# Reshaping a nanobody against aspartate 1-decarboxylase

A glutamate projects from a helix of aspartate 1-decarboxylase, offering a negative charge beside small alanines and nonpolar strand residues. The starting nanobody lay across this surface. Every structure here was modeled, so each effect on binding is a prediction and not a measurement.

Target sequence: MRLKILRAKLHQATVTHAALNYHGSLTIDPELMAAVGLHPYEAVTVGNAATGLRGETYVIPGVPGQGQIELNGAMARLGTVGDRLIIMAFADLEPQELPGFKPRVVILDQHNRILEVIDSPPIERAWVDQTPLVDSLGLPSH

Starting nanobody: QVQLVESGGGLVQVGGSLRLSCVVSGSISDIFSMGWYRQAPGKRREMVADITDDGLAFYAGSVKGRFTISRDNAKKTSYLQMNNVKPEDTGVYYCRLISKKIYWGQGTQVTVSS

Predicted complex (target, then binder):
């Protein structure tokens, strides 16, 4: 039995370009890919926070340091420049691989610079009951 | 306190080699990413290479095939092997890591001369 577990997330990634005349993919700045361990051609789920639309595609690296988040091909129908995305990758884990596993999550500012690194607890400690904090969407946490 | 100490910088001739090291001191766990950035005079700091804890390496196009990044997780150390160096490789090289937050080193100077 394998479980699909969140492995990597870029939260609030701002779309920098959208073009229908490309092969369907998501271009990401390699600095951001490295920060959460995204591999070229890795499958990702993309959600648009402004519209609620979601899609699946694969990642290709852009130019380092440019903050590129580009919707290519059919992905360009998912959103427009300036929209904030949630980009997620998942791992298929056997139960014996779960101990110590933790997702790699960063929150981006409006220029796609890393605003915050989320220190997620490993799976076996993620059940700890804690006082909620205000999340990146501004919802009350206490 | 967490500190990043770069070493191995200095003067190197065009076509030569240099090896940079970044040692992490202090209490730190779960280092996801260790990378090297550089800044030439009058230019923005740019990524040179980065390596994840599972060994995935990323390179800037300008150094691909000439530089190699590696890491020793047990020693909390990253290495940048710089081969066939060029004048444009001159600059201050900064170690960066991502763990609970982003940490930067103070930098080490690399100067490529003919």
């Amino acid at each position: 039995m394998r479980l699909k577990i969140l492995r990597a997330k870029l939260h609030q990634a701002t779309v920098t370009h959208a073009a229908l005349n490309y092969h369907g993919s998501l271009t990401i700045d390699p600095e951001l890919m490295a920060a959460v361990g995204l591999h070229p051609y890795e499958a990702v789920t993309v959600g648009n926070a402004a519209t609620g639309l979601r899609g699946e595609t694969y990642v290709i690296p852009g130019v380092p340091g440019q903050g590129q988040i580009e919707l290519n091909g059919a992905m360009a129908r998912l959103g427009t420049v300036g929209d904030r995305l949630i980009i997620m990758a998942f791992a298929d884990l056997e139960p014996q691989e779960l101990p110590g596993f933790k997702p790699r999550v960063v929150i981006l500012d409006q220029h796609n610079r890393i605003l915050e690194v989320i220190d997620s607890p490993p799976i076996e400690r993620a059940w700890v009951d804690q006082t909620p904090l205000v999340d990146s969407l501004g919802l009350p946490s206490h | 306190q967490v500190q990043l100490v770069e070493s191995g910088g200095g003067l190197v001739q065009v076509g030569g080699s240099l090896r940079l090291s970044c040692v992490v001191s202090g209490s730190i766990s779960d280092i996801f990413s260790m990378g090297w950035y550089r800044q030439a005079p009058g230019k923005r700091r740019e990524m040179v290479a980065d390596i994840t804890d599972d060994g995935l390496a990323f390179y800037a196009g300008s150094v691909k095939g000439r530089f190699t990044i590696s890491r020793d997780n047990a020693k909390k150390t990253s290495y940048l092997q710089m081969n066939n160096v060029k004048p444009e490789d001159t600059g201050v090289y900064y170690c960066r890591l991502i763990s609970k937050k982003i940490y930067w080193g103070q930098g080490t100077q690399v100067t490529v001369s003919s």

Numbering runs sequentially along each chain, not by an antibody scheme. Replacements are always in the nanobody, and each mutant was built on the best design so far and compared with it.

## CDR2 and the target's helix

The first mutant changed phenylalanine 58 to leucine in CDR2 and isoleucine 102 to valine in CDR3. The ring had rested on the target's Met33 and Ala34, the isoleucine on its Ile114 and Val117. Under these replacements, predicted affinity moved sharply downward. No reliable pose emerged, perhaps because both nonpolar contacts had been trimmed at once.

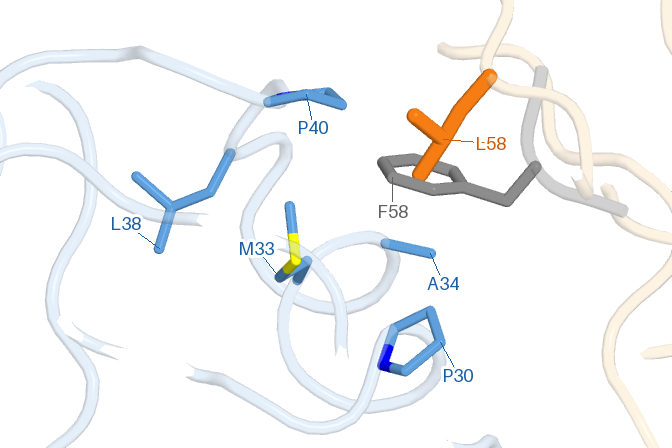
Phenylalanine 58 to leucine near the target's Met33 and Ala34, with the old side chain gray, the new one orange and target residues blue. Only one of the repeated predictions is pictured each time, with dashes for its possible hydrogen bonds; the text goes by what most predictions agree on, which may be fewer bonds.

Next, phenylalanine 58 to leucine was tried alone, again removing the ring from the target's Met33 and Ala34. For this mutant, binding probably deteriorated greatly. The pose was again uncertain, suggesting that the starting arrangement depended on the ring's broad surface.

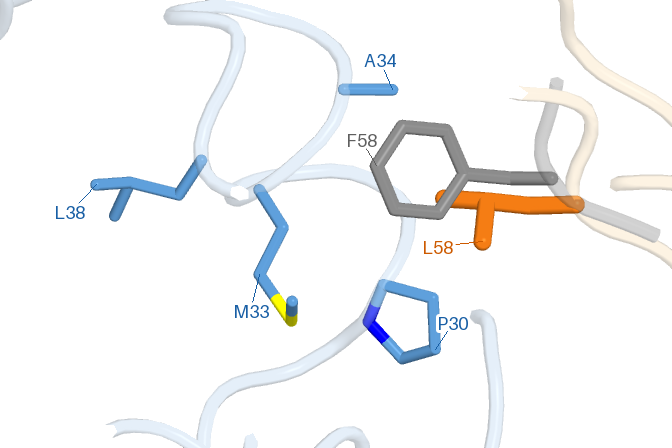
Phenylalanine 58 to leucine beside the target's Pro30, Met33, Ala34 and Leu38.

## CDR1 and CDR3, from helix to strand

Serine 33 to methionine was paired with isoleucine 102 to valine. The serine, in CDR1, had grazed the target's Ala34, while the isoleucine met Ile114 and Val117. The prediction flagged a possible affinity gain, and both replacements were kept.

The nanobody shifted. Its new methionine brushed the target's Glu31, and its valine held only Ile114. Binder Met47 reached target Gly65, and binder Asp50 moved from Ala34 to Glu31, despite their like charges. Binder Asp30 lost its salt bridge to target Lys102, and binder Leu56 left His39. The new seating may explain the gain, but neither replacement can be credited alone.

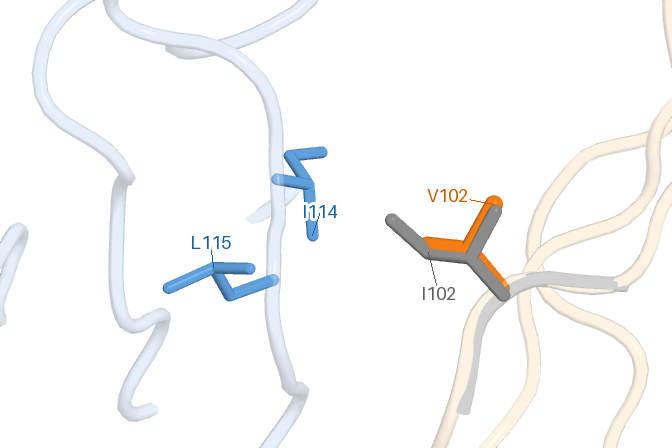
Isoleucine 102 to valine near the target's Ile114 and Leu115, with the old binder laid onto the new pose.

Lysine 100 to serine altered a CDR3 residue that made a salt bridge to the target's Asp119 and a backbone hydrogen bond to Val117. Predicted affinity moved downward. The serine only skimmed Glu116 and Val117, with both bonds gone. In this setting, the lysine's charge may have helped hold the loop against the strand.

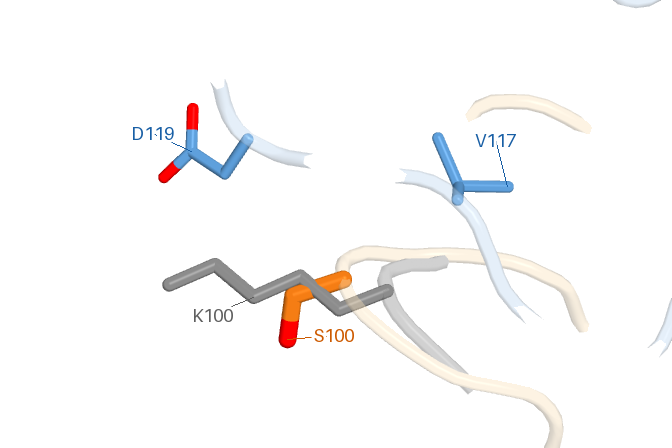
Lysine 100 to serine beside the target's Val117 and Asp119.

## Around Glu31 and Ala34

Three CDR2 replacements came together: aspartate 50 to lysine, leucine 56 to asparagine and phenylalanine 58 to asparagine. The aspartate had adjoined the target's Glu31, the leucine had no stable partner, and the ring now covered Pro30, Glu31, Ala34 and Pro64. Binding probably deteriorated greatly, and no dependable pose was found. A lysine facing a glutamate looks attractive, but any benefit may have been outweighed by losing the nonpolar cover at position 58.

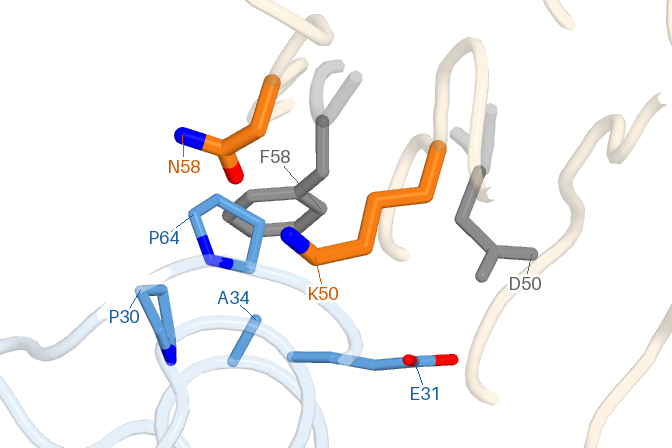
Phenylalanine 58 to asparagine and aspartate 50 to lysine among the target's Pro30, Glu31, Ala34 and Pro64.

Phenylalanine 32 to valine shrank a CDR1 side chain lying on the target's Ala34 and Ala35. This was flagged as a possible affinity gain and carried forward. The valine touched Ala35 and Val117, and the binder's Met33 settled against Glu31 and Ala35, although its Asp30 approached the like-charged Asp119. A compact side chain plausibly fitted better between helix and strand.

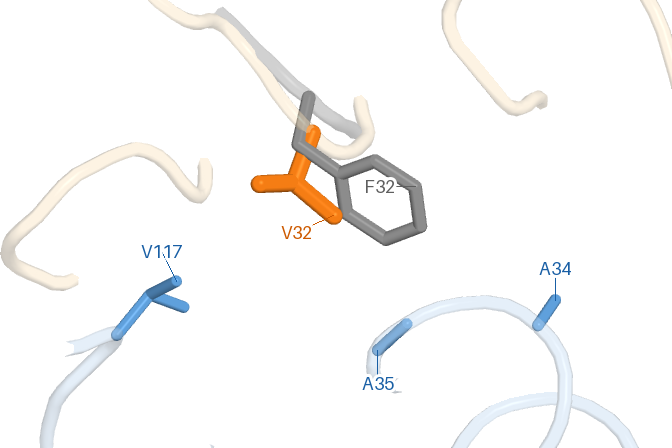
Phenylalanine 32 to valine near the target's Ala34, Ala35 and Val117.

Aspartate 50 to proline was combined with serine 99 to isoleucine. The aspartate had pressed against the target's Glu31, and the serine had lightly met Val117. Predicted affinity fell steeply, with no trustworthy pose. Proline removes the charge repulsion but also a backbone hydrogen-bond donor, so it may have disturbed the binder's strand. The isoleucine could also have been responsible.

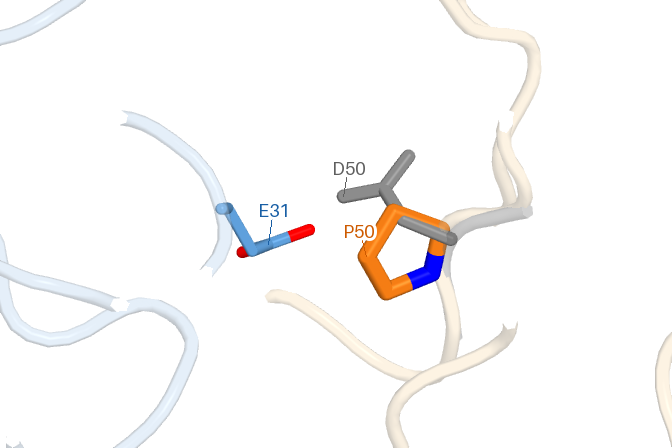
Aspartate 50 to proline beside the target's Glu31, with the mutant laid onto the earlier pose.

## Positions 58 and 100, across the site

Phenylalanine 58 to arginine came with lysine 100 to leucine. The ring had covered the target's Pro30, Glu31, Ala34 and Pro64, while the lysine bonded to Val117 and Asp119. Binding probably deteriorated greatly, and the complex could not be modeled reliably. Arginine may suit the proline-lined patch poorly, and leucine cannot form a salt bridge, but the two effects were not separated.

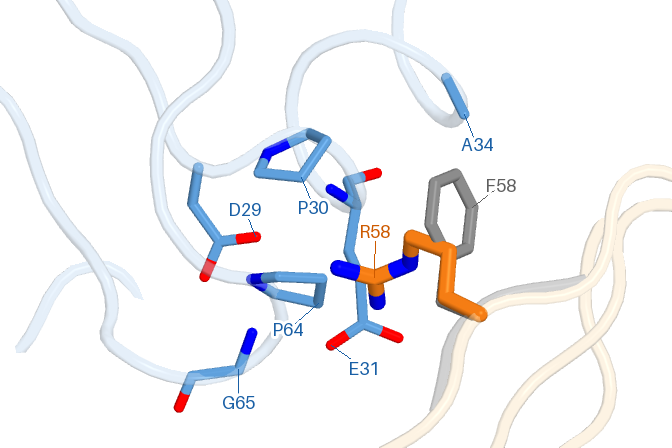
Phenylalanine 58 to arginine near the target's Pro30, Glu31, Ala34 and Pro64, with the mutant laid onto the earlier pose.

The next mutant combined alanine 57 to threonine, phenylalanine 58 to leucine and lysine 100 to serine. The alanine had no lasting target contact, and the ring and lysine had the partners just described. The prediction pointed to a possible affinity gain, and all three were kept.

Thr57 stayed clear of the target, Leu58 rested on Pro30 and Glu31, and Ser100 retained the backbone bond to Val117 without the salt bridge. The target's Glu31 gained a hydrogen bond from binder Tyr37 and a salt bridge from binder Arg96, while binder Met33 eased away from it. Binder Val32 also reached target Arg104. Better polar partners for the glutamate may explain the gain. The leucine and serine had each been unfavorable alone in earlier designs, so their value apparently depended on their surroundings.

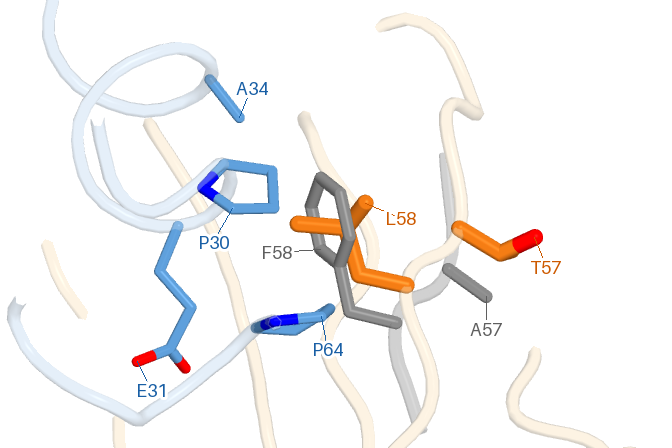
Phenylalanine 58 to leucine and alanine 57 to threonine near the target's Pro30, Glu31, Ala34 and Pro64.

## CDR1 and its neighbors along the helix

Methionine 33 to serine restored the original residue where the methionine only brushed the target's Glu31, Ala34 and Ala35. Under this replacement, predicted affinity dropped sharply. No convincing pose remained. Such light contacts hardly explain the loss, though the methionine may have supported the shifted arrangement.

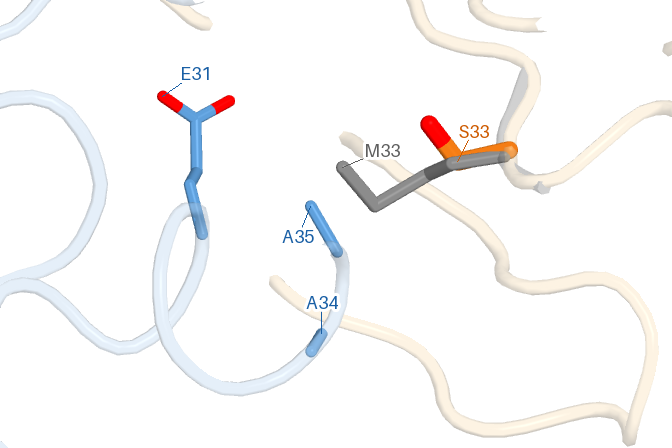
Methionine 33 to serine near the target's Glu31, Ala34 and Ala35, with the mutant laid onto the earlier pose.

Methionine 33 to phenylalanine was joined by threonine 57 to alanine and leucine 58 to phenylalanine. The methionine had skimmed the helix, the threonine had no steady partner, and the leucine lay on the target's Pro30 and Glu31. Binding probably deteriorated greatly. Phe33 pressed on Glu31 and Ala35, and Phe58 added Ala34 and Pro64. However, binder Tyr37 lost its hydrogen bond to Glu31, and binder Val32 lost Ala35 and Arg104. The bulky rings may have displaced more useful contacts than they made.

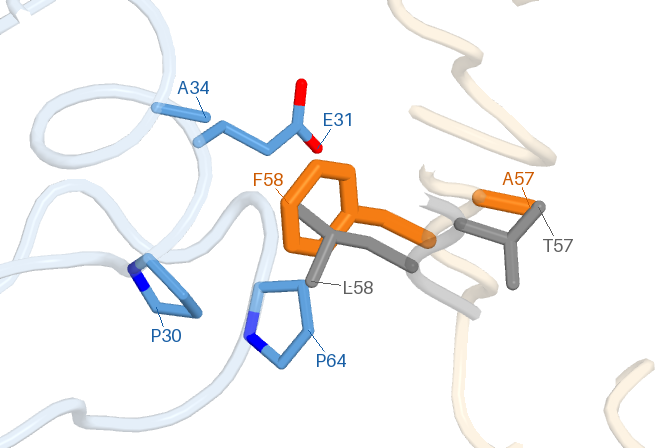
Leucine 58 to phenylalanine and threonine 57 to alanine near the target's Pro30, Glu31, Ala34 and Pro64.

Aspartate 30 to asparagine removed a charge from a residue that now had no consistent target contact. It was flagged as probably neutral for affinity and was not kept. The asparagine merely grazed the target's Asp119, suggesting that this position contributed little.

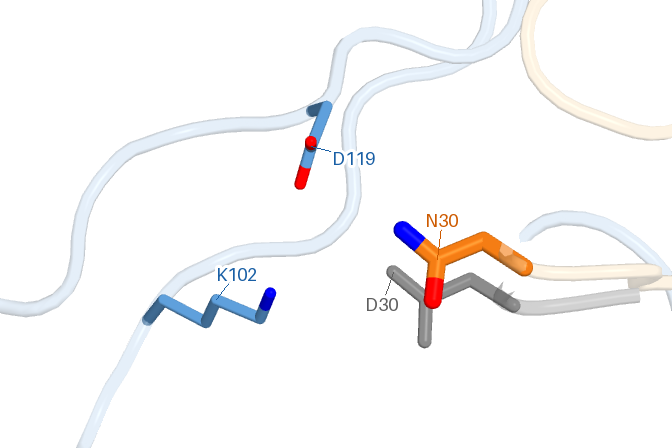
Aspartate 30 to asparagine near the target's Lys102 and Asp119.

Valine 32 to asparagine accompanied threonine 57 to proline. The valine had nestled among the target's Ala35, Arg104 and Val117, while the threonine made no regular contact. Predicted affinity moved far downward, and the pose became uncertain. A polar amide may suit that largely nonpolar niche poorly, or the proline may have distorted CDR2.

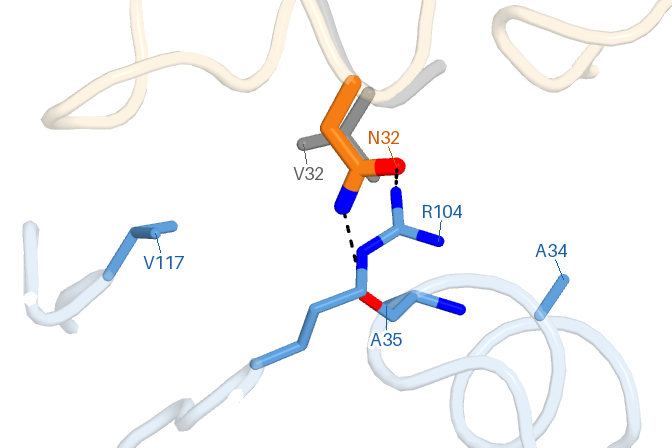
Valine 32 to asparagine among the target's Ala34, Ala35, Arg104 and Val117.

## The strand and the adjoining helix

Leucine 56 to methionine was paired with serine 100 to tryptophan. The leucine had lightly touched the target's Ala34, and the serine's backbone bonded to Val117. For this mutant, binding probably deteriorated greatly. Met56 leaned on Ala34, and Trp100 kept the backbone bond while adding Ile118 and Asp119, but binder Met47 lost Glu31. Extra bulk at the edges may have unsettled the center, though the contacts leave the size of the loss unexplained.

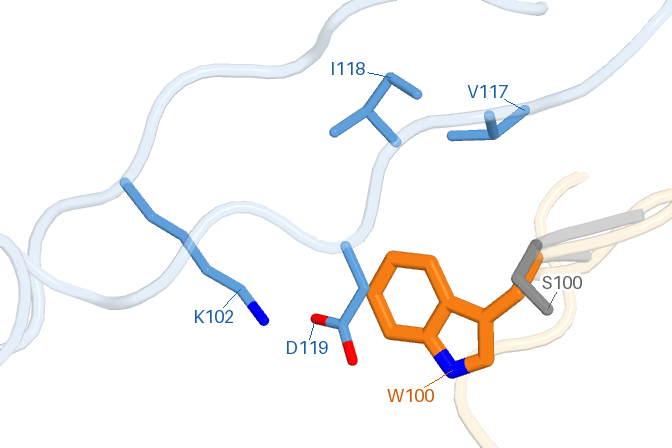
Serine 100 to tryptophan near the target's Lys102, Val117, Ile118 and Asp119.

Methionine 33 to glutamate put a charge where the methionine had skimmed the target's Glu31, Ala34 and Ala35. The prediction flagged a possible large affinity loss, with no credible pose. Repulsion from Glu31 is plausible, but neutral serine had also fared badly here, so losing the long nonpolar chain may have been enough.

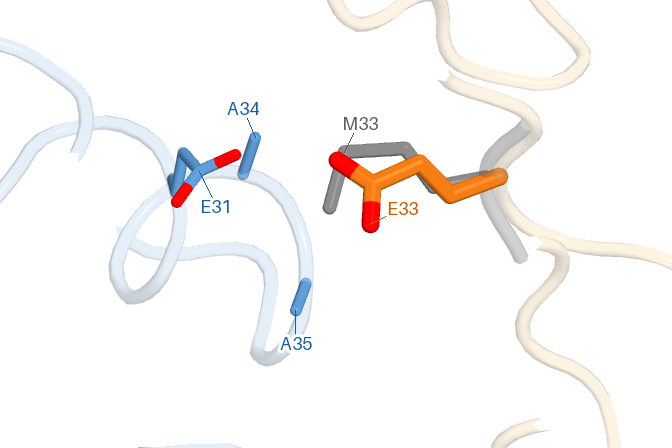
Methionine 33 to glutamate near the target's Glu31, Ala34 and Ala35, with the mutant laid onto the earlier pose.

Valine 32 to isoleucine and aspartate 50 to glutamate each added one carbon. The valine had touched the target's Ala35, Arg104 and Val117, and the aspartate had adjoined Glu31. Predicted affinity fell steeply. Ile32 kept Arg104 and Val117 but lost Ala35, and Glu50 still faced a like charge. Binder Met33 gained Ala34, while binder Met47 lost Glu31. Either extension may have crowded a close fit.

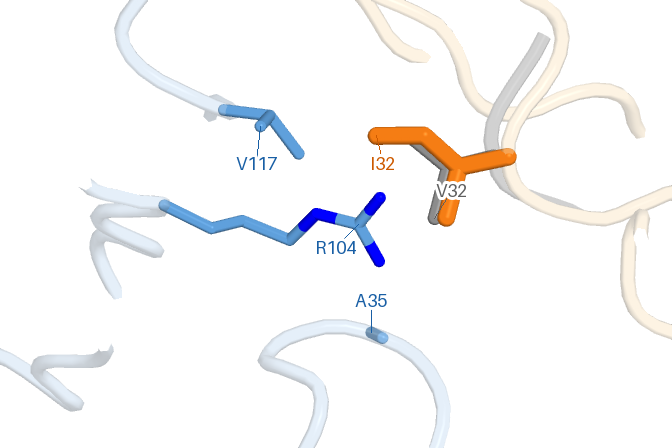
Valine 32 to isoleucine among the target's Ala35, Arg104 and Val117.

Tyrosine 59 to phenylalanine came with serine 100 to asparagine. The tyrosine had grazed the target's Pro64, and the serine had made the backbone bond to Val117. Binding probably persisted about unchanged, and neither replacement was kept. Both contacts survived, although binder Val32 lost Val117. A backbone bond needs no particular side chain, which may explain why a modest polar exchange was tolerated.

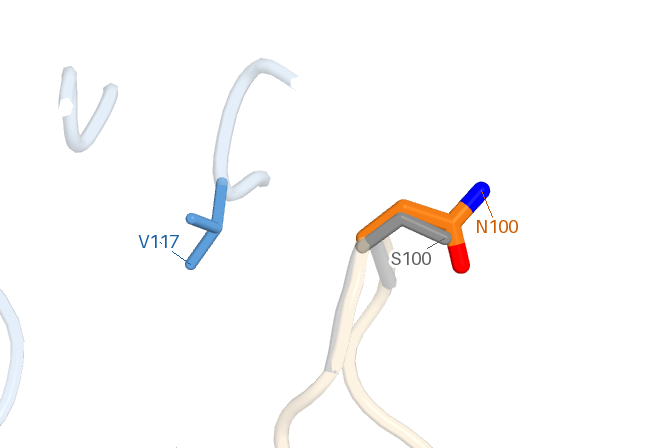
Serine 100 to asparagine beside the target's Val117.

Valine 102 to serine made a polar residue of one that had rested on the target's Ile114. This was flagged as a possible affinity loss. The serine scarcely reached Ile114, and binder Val32 lost Val117. A small hydroxyl side chain probably made a poor partner for the isoleucine's hydrocarbon surface.

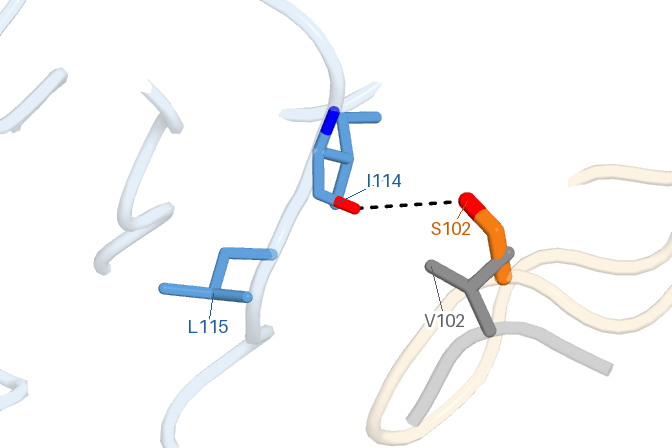
Valine 102 to serine near the target's Ile114 and Leu115.

## The interface as a whole

The best design overall was the ninth mutant, carrying Val32, Met33, Thr57, Leu58, Ser100 and Val102. Its interface was modeled with confidence, and it was predicted to bind far better than the starting nanobody.

Final nanobody: QVQLVESGGGLVQVGGSLRLSCVVSGSISDIVMMGWYRQAPGKRREMVADITDDGLTLYAGSVKGRFTISRDNAKKTSYLQMNNVKPEDTGVYYCRLISSKVYWGQGTQVTVSS

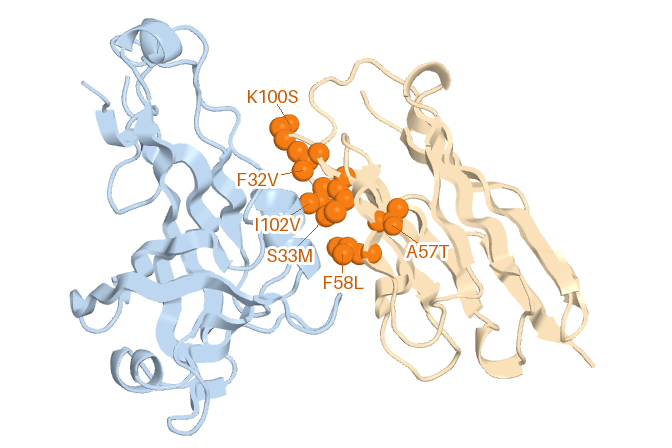
The final complex, with the target pale blue, the binder pale orange and the side chains that differ from the start as orange spheres.

The predictions favored giving the target's Glu31 polar partners, here binder Tyr37 and Arg96, with Met47 and Leu58 alongside to cover it and the nearby Pro30, Pro64 and Gly65. Binder Asp50 remained beside it despite the like charge, and was never replaced alone. Elsewhere they favored moderate nonpolar side chains in the binder: valine at 32 between helix and strand, methionine at 33, and Ile98 and Val102 against the target's Ile114. Position 100 supplied a backbone bond to target Val117, for which a small polar residue sufficed in the final setting.

The predictions disfavored serine or glutamate at binder position 33 and serine at 102. They also disfavored combinations that introduced proline into CDR2, put a polar or charged residue at 58, or added bulk at the expense of contacts with the target's Glu31.